# Shaping a nanobody against an antibiotic biosynthesis monooxygenase

The starting design is a nanobody (VHH) that sits across helices, strands and a loop of an antibiotic biosynthesis monooxygenase from Betaproteobacteria. Every structure and change in binding described here comes from computation, and none has been confirmed by measurement.

Target sequence: MDPLAGPVLVTIDYRIDAARGAEFAAVMEATRQARLRLGTRQWHLLRDSAHPSRFVECFMDENWTEHQRRLQRFTVADTKLRIQRMSFHVGGEPPLVRRLIGQGTPSP

Starting design: QVQLVESGGGLVQAGGSLRLSCAASGFTVGDVWTAWYRQAPGKEREWVAAINPGNGITKYADSVKGRFTISRDNAKNTVYLQMNSLKPEDTAVYYCYVQDIYDYWGQGTQVTVSA

A model of the two together, with the target as the first chain:
Amino acid sequence: MDPLAGPVLVTIDYRIDAARGAEFAAVMEATRQARLRLGTRQWHLLRDSAHPSRFVECFMDENWTEHQRRLQRFTVADTKLRIQRMSFHVGGEPPLVRRLIGQGTPSP
Amino acid sequence: QVQLVESGGGLVQAGGSLRLSCAASGFTVGDVWTAWYRQAPGKEREWVAAINPGNGITKYADSVKGRFTISRDNAKNTVYLQMNSLKPEDTAVYYCYVQDIYDYWGQGTQVTVSA
């Protein structure tokens, strides 16, 4: 991967029992703070309007190198927080993680 | 350095049993999402079973429920797949998979179930 490729949009798809939505949101607020502290930008937690159990976490890293460095900075506290948010996921497969590289588009 | 080493595959007759092991190093298996996938020739890799980090809740594909059991031994840092009542359609390469910060895959172990 080109080390300057970017920005990198990371999306993480969760399946969350709707009854636990408020509890999940609290863990995800802590997740937002932790990711921003590690250098991530433009963090959002989104819910699929047609499927109330589907949540998408998304955020941006400046480029591929920064994406890798941020992941290397994970502490024990970051790992515990990841365990907490992962515990809400009810799907049989893990939350789907995508890493999408920003592409320029011509102005109309 | 993260490593996943699978073992326990082989040839077995239909109705038999095998136990697959995935020995891990470089991380703690109880802290990460761990799963088994399999891939039969000419088919896409498919999910078989998973065990959640922390709480250890297990999940299974419909095709293996009641026959396969995923487990982990935190002291040995190892994940297992106990496969009972094996059928020829279970024939595949089985892969240990971990989702930590990155996705990690084992090299695969062949399971062949003869009629």
């Amino acid at each position: 991967m080109d080390p300057l490729a970017g920005p990198v949009l990371v999306t993480i798809d969760y399946r969350i029992d709707a009854a636990r939505g408020a509890e999940f949101a609290a863990v995800m607020e802590a997740t937002r703070q932790a990711r921003l502290r590690l250098g991530t930008r433009q963090w959002h937690l989104l819910r699929d309007s047609a499927h109330p159990s589907r949540f998408v976490e998304c955020f941006m890293d400046e480029n591929w190198t920064e994406h890798q460095r941020r992941l290397q900075r994970f502490t024990v506290a970051d790992t515990k927080l990841r365990i907490q948010r992962m515990s809400f996921h009810v799907g049989g497969e893990p939350p789907l993680v995508r890493r999408l590289i920003g592409q320029g588009t011509p102005s109309p | 350095q993260v490593q996943l080493v699978e073992s326990g595959g082989g040839l077995v007759q239909a109705g038999g049993s095998l136990r697959l092991s995935c020995a891990a190093s470089g991380f703690t298996v109880g802290d990460v999402w761990t799963a088994w996938y399999r891939q039969a020739p000419g088919k896409e890799r498919e999910w078989v079973a998973a065990i959640n980090p922390g709480n250890g809740i297990t999940k299974y594909a419909d095709s293996v429920k009641g026959r396969f059991t995923i487990s982990r031994d935190n002291a040995k840092n190892t994940v297992y797949l106990q496969m009972n009542s094996l059928k020829p359609e279970d024939t595949a390469v089985y892969y240990c998979y971990v989702q930590d910060i990155y996705d990690y895959w084992g090299q695969g172990t062949q399971v062949t179930v003869s009629a």

Numbering is sequential along each chain, rather than following an antibody scheme. The binder's W33 in CDR1, K59 in CDR2 and framework residues Y37 and W47 meet the target loop from H89 to P95. Its D31 rests on the helix carrying target T79 and I83, while CDR3 reaches target L71, F74, R82, P94, P95 and R99.

All substitutions are in the binder. Each candidate is made from the best design so far and compared with it.

## CDR3 and the target helices

Q: Binder Q99 lies against target P94 and hydrogen-bonds to the backbone of P95. What does Q99W do?

A: Computed binding goes down, so glutamine stays. Tryptophan keeps those interactions and adds packing against target I12, R82, M86, P95 and V97. The contacts do not explain the decline, though fitting so large a ring may carry a cost.

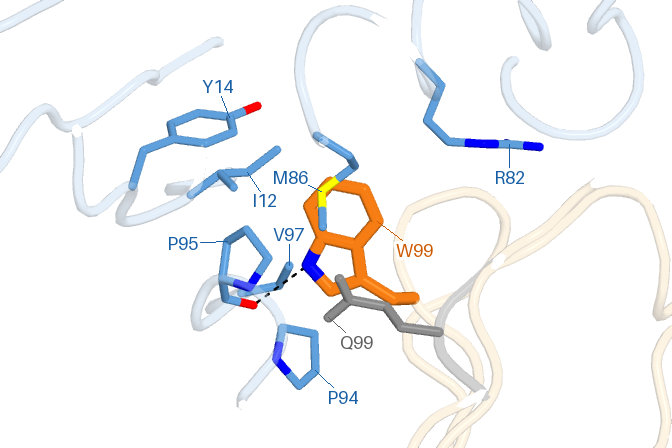
Q99W near target I12, R82, M86, P94, P95 and V97, with the old side chain gray, the new one orange and the target's residues blue. Each close-up shows one of several predicted models, with close polar atoms joined by dashes; only those that persist from model to model count as bonds in the text.

Q: Binder Y97 touches target P94, and both I101 and Y102 touch target L71. I101 also contacts target F74 and bonds through its backbone to target R99. How do Y97I, I101Q and Y102R fare together?

A: This candidate is a far poorer predicted binder and is dropped. It cannot be placed reliably on the target. Putting polar glutamine on a hydrophobic patch is a plausible cause, but no substitution is isolated.

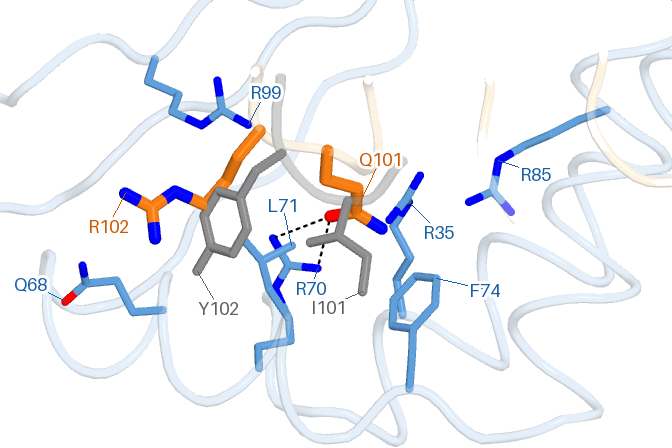
I101Q and Y102R near target Q68, L71, F74 and R99.

Q: Binder D100 forms a salt bridge with target R82. What happens with D100T?

A: Computed binding is about the same, and aspartate stays. The backbone of T100 bonds to R82, binder Q99 also bonds to R82, and binder K59 reaches the backbone of target V90. These bonds may compensate, or the salt bridge may contribute little.

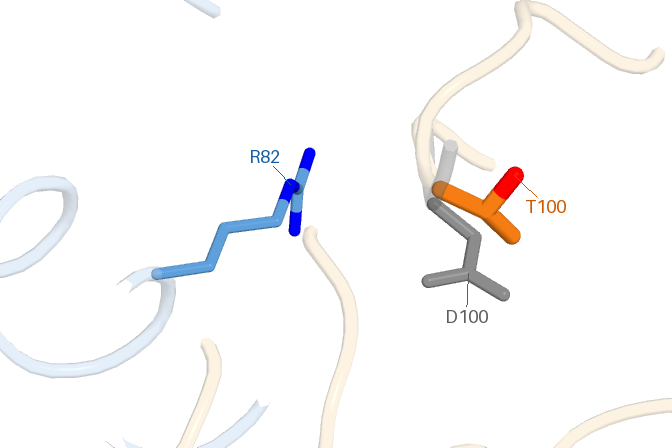
D100T beside target R82.

Q: Binder D31 rests against target T79 and I83. What is the effect of D31H?

A: The predicted effect is negative, so it is not kept. Histidine retains T79 and gains a backbone bond to target R82, but loses I83. The shorter, acidic aspartate may suit this arginine-bearing helix better.

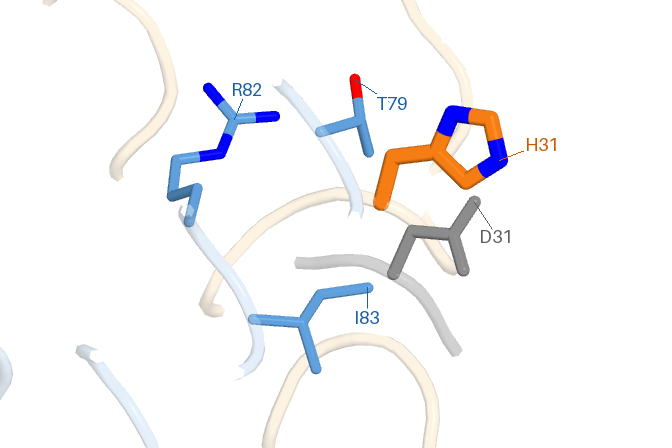
D31H beside target T79, R82 and I83.

Q: Binder G54 grazes target I83, D100 pairs with target R82, and I101 covers target L71 and F74. What comes of combining G54F, D100H and I101V?

A: The combination is expected to reduce affinity and is set aside. Phenylalanine lies against target I83, M86 and S87, but histidine finds no lasting partner, valine misses F74, and binder D31 leaves target T79. Those losses may outweigh the new packing.

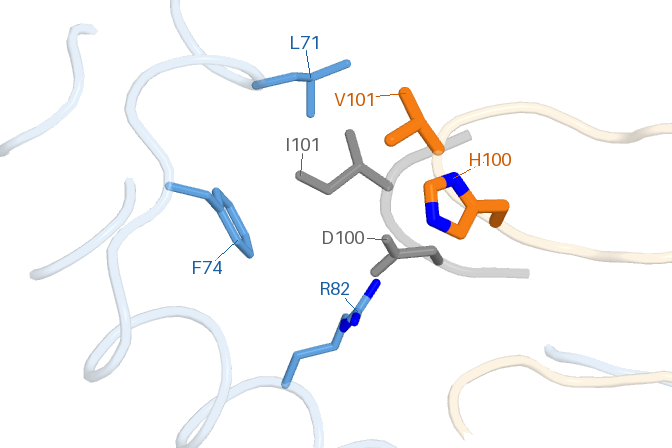
D100H and I101V near target L71, F74 and R82.

Q: Binder A50 only brushes target G92, Y97 meets target P94, and I101 sits on target L71 and F74. What about A50M, Y97P and I101V?

A: Computed binding hardly changes, and none is adopted. Proline makes no stable target contact and binder Q99 leaves P94, but methionine and binder W47 now pack there, perhaps making up the difference. Valine reaches both L71 and F74 this time.

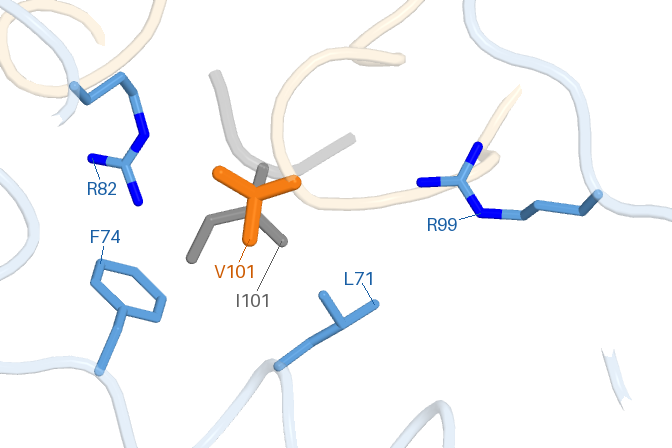
I101V near target L71, F74, R82 and R99.

Q: What if D100S replaces the binder aspartate that pairs with target R82?

A: The predicted effect is neutral, leaving the best design so far unchanged. Serine scarcely reaches R82. Together with the threonine result, this suggests that the salt bridge is dispensable, perhaps because separating its charges from water offsets their attraction.

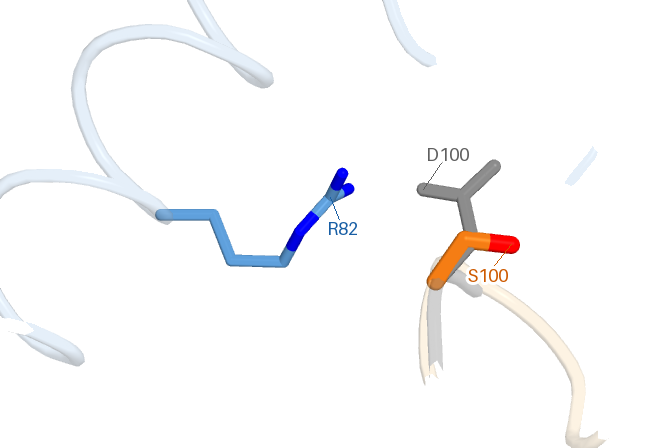
D100S beside target R82.

## Along the target helices and adjoining loop

Q: Binder D31 contacts target T79 and I83, N55 skims target S87, and Q99 meets target P94 and P95. How does a candidate with D31Y, N55H and Q99Y do?

A: Computed binding goes down sharply, and the candidate is discarded. No dependable binding arrangement emerges. Rings at positions 31 and 99 were each unfavorable alone, so crowding is possible, although the cause remains unresolved.

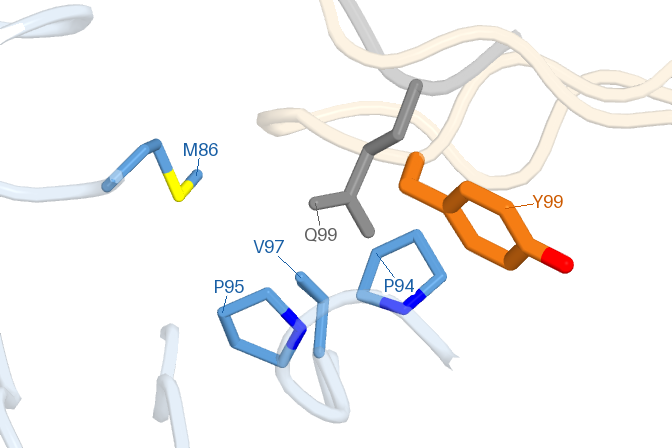
Q99Y near target M86, P94, P95 and V97.

Q: Binder K59 hydrogen-bonds to the backbone of target H89 and G91 and lies against G92. What does K59N change?

A: It gives a poorer predicted binder, so lysine stays. Asparagine still touches G92 but makes neither bond, and binder W47 loses its bond to G92. The shorter side chain probably cannot reach the loop's carbonyl oxygens.

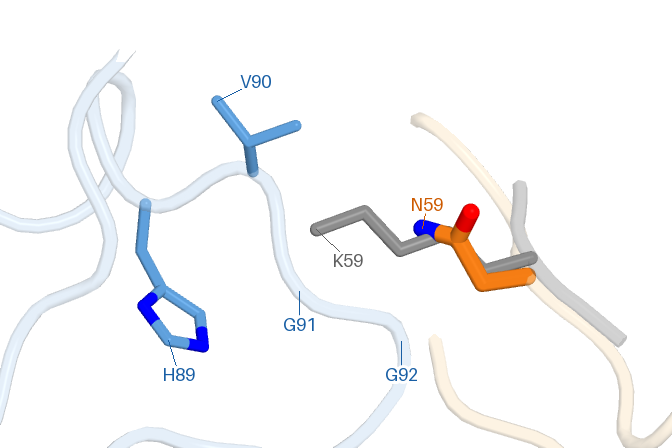
K59N beside target H89, V90, G91 and G92.

Q: Binder Y102 leans on target L71. What happens when Y102F removes its hydroxyl?

A: Affinity is expected to stay about level, and tyrosine remains. Phenylalanine keeps L71 and also touches target R99, suggesting that the hydroxyl adds little.

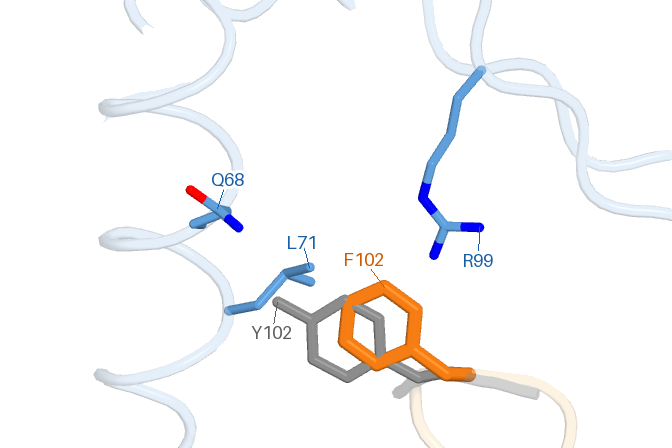
Y102F near target Q68, L71 and R99.

Q: Binder G54 makes only glancing contact with target I83. What does G54N do?

A: The predicted effect is strongly negative, and glycine stays. The model no longer settles on a credible complex. Glycine allows backbone shapes and close approaches that other residues resist, which may matter here, although the candidate containing G54F did retain a pose.

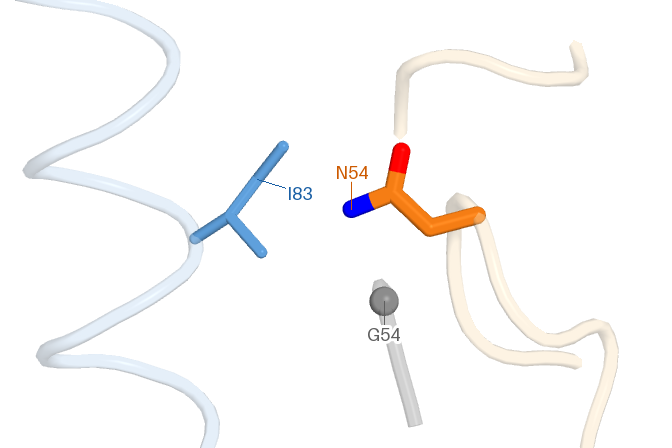
G54N beside target I83.

Q: Binder W33 spreads over target M86, H89, G92, E93 and P94. How does W33Y compare?

A: It is a better predicted binder and becomes the best design so far. Tyrosine keeps M86, E93 and P94 and hydrogen-bonds to the backbone of G92, while binder W47 loses its bond there. Binder D31 gains a backbone bond to target R82. A smaller ring with a polar tip may fit the loop more comfortably.

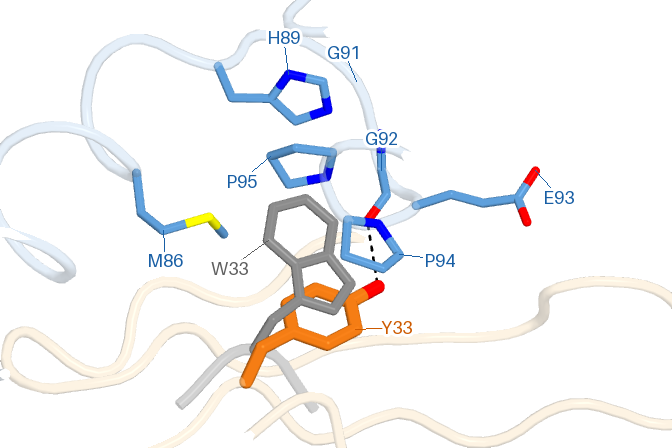
W33Y near target M86, H89, G92, E93 and P94.

Q: Binder Y33 and K59 both bond to the target loop's backbone, and G54 sits just off target I83. What follows from Y33L, G54L and K59L?

A: Together they are expected to reduce affinity greatly and are not kept. No convincing pose is found. Leucine side chains cannot hydrogen-bond, and the glycine is gone too, so several causes are possible.

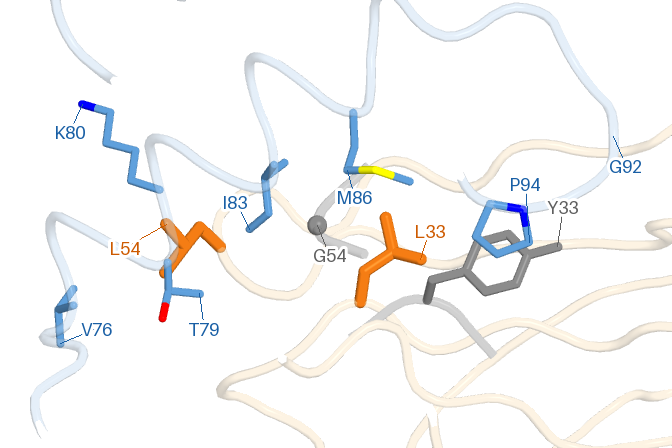
Y33L and G54L near target I83, M86, G92 and P94.

Q: Binder N52 makes only faint contact with target M86. What is the result of N52Y?

A: Computed binding goes up, and this is now the best design so far. Tyrosine packs against target M86 and H89 and hydrogen-bonds to the backbone of G91, G92 and E93. Binder K59 adds a bond to the backbone of target V90. The ring probably fills unused space while carrying its hydroxyl to the loop.

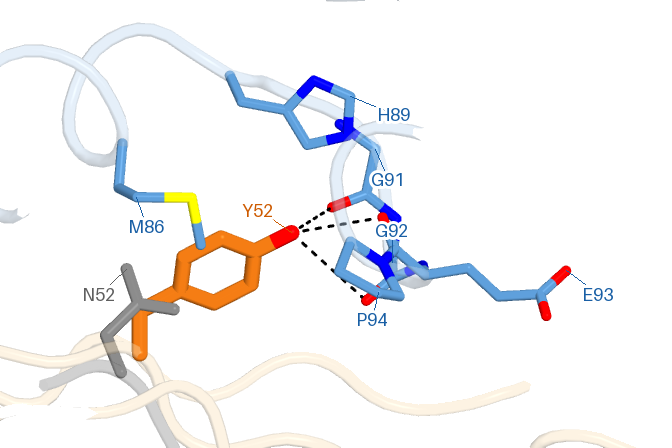
N52Y near target M86, H89, G91, G92 and E93.

## The target loop and its flanks

Q: Binder Y97 rests on target P94. How does Y97F fare?

A: Computed binding holds roughly steady, so tyrosine stays. Phenylalanine makes the same contact, which suggests that the ring does the packing without help from the hydroxyl.

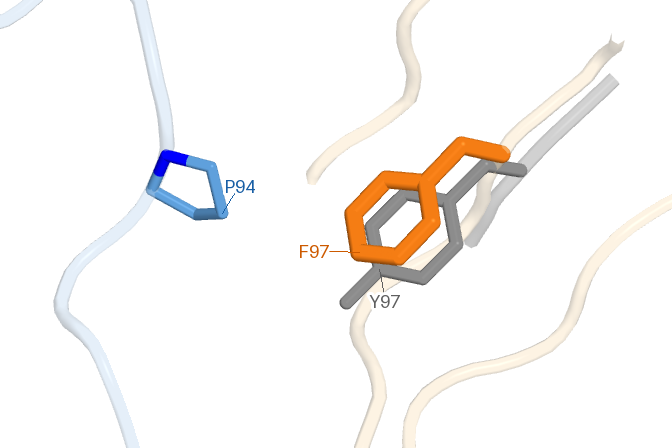
Y97F beside target P94.

Q: Binder K59 bonds to the backbone of target H89, V90 and G91, D100 pairs with target R82, and Y102 touches target L71. What do K59H, D100S and Y102R do together?

A: They are expected to enhance affinity, and all are carried forward. Histidine bonds to the backbone of target G91 and packs against G91 and G92. The backbones of binder S100 and Q99 bond to R82, while arginine keeps L71 and hydrogen-bonds to target Q68.

Some contacts lapse, including binder Y33 with target M86 and the bond from binder Y52 to target G92. Closer loop packing and the Q68 bond may outweigh this, but the credit belongs to the set. D100S alone was neutral in an earlier design.

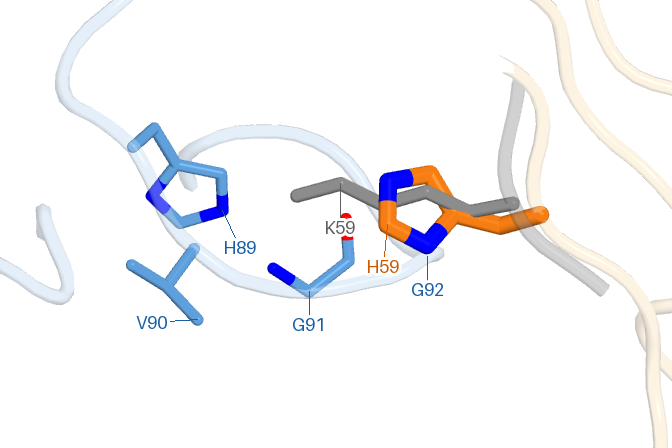
K59H beside target H89, V90, G91 and G92.

Q: Binder A50 lies at the edge of contact with target G92. What does A50L do?

A: It makes a much poorer predicted binder, so alanine stays. The nanobody adopts a different pose, with leucine just brushing target R82 and I83. Methionine was tolerated here in an earlier combination, so leucine's branching, or reduced room beside binder Y52, may be responsible.

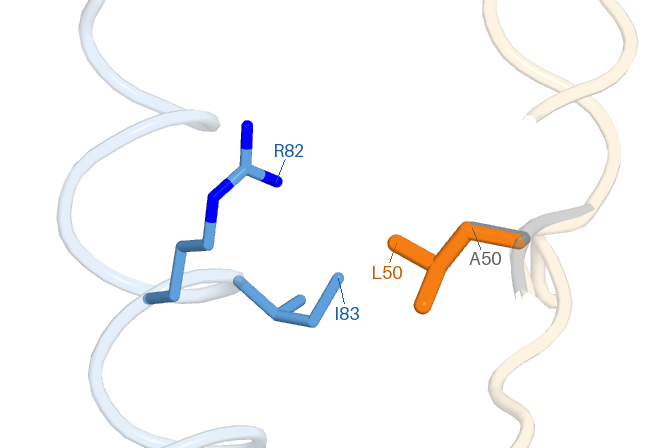
A50L near target R82 and I83, with the old binder laid onto the new pose.

Q: Binder Y33 bonds to target G92, H59 to target G91, and Q99 to target R82 and P95. What is the effect of Y33L, H59K and Q99W?

A: Computed binding falls steeply, and none is kept. The complex has no trustworthy pose. Losing the tyrosine's loop bond while adding a tryptophan that was unfavorable alone could explain this, but the contributions cannot be separated.

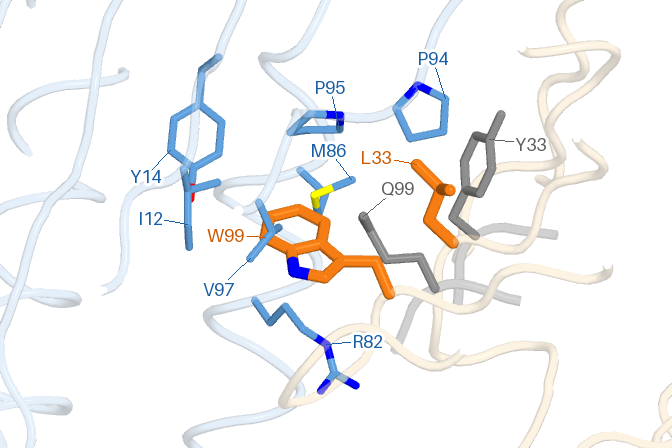
Y33L and Q99W near target I12, R82, M86, P94, P95 and V97.

## What this target wants from a binder

The best design overall carries W33Y, N52Y, K59H, D100S and Y102R. It is a far better predicted binder than the start, and its interface is modelled with confidence.

Final design: QVQLVESGGGLVQAGGSLRLSCAASGFTVGDVYTAWYRQAPGKEREWVAAIYPGNGITHYADSVKGRFTISRDNAKNTVYLQMNSLKPEDTAVYYCYVQSIRDYWGQGTQVTVSA

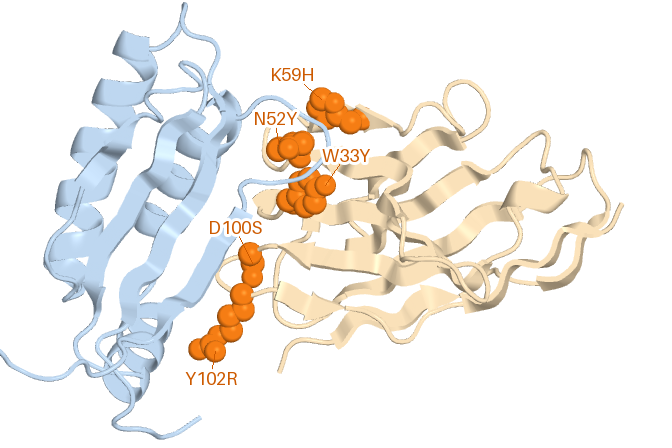
The whole final complex, with the target pale blue, the binder pale orange and the side chains that differ from the start shown as orange spheres.

The predictions favor side chains that both pack against the target's H89 to P95 loop and hydrogen-bond to its backbone. Tyrosines at binder positions 33 and 52 have the clearest support, since each improves computed binding as a single substitution. Position 59 suits a donor with enough reach, such as lysine or histidine, and position 99 suits glutamine. Binder Y37 and W47 complete the loop contacts.

Along the helices, the favored design keeps binder D31 on target T79 and I83, binder P53 on target I83 and M86, and hydrophobic binder I101 on target L71 and F74. Position 100 accepts small polar residues without a salt bridge. Position 102 can cover target L71 with a ring or, in the final combination, with an arginine that also reaches target Q68.

The predictions argue against rings at binder positions 31 and 99, leucine at 50, asparagine at 59 and replacing the glycine at 54. They also disfavor combinations that trade the loop's hydrogen-bond partners for leucine. Added bulk is favored where it appears to fill open space and bring a polar group to the target's backbone.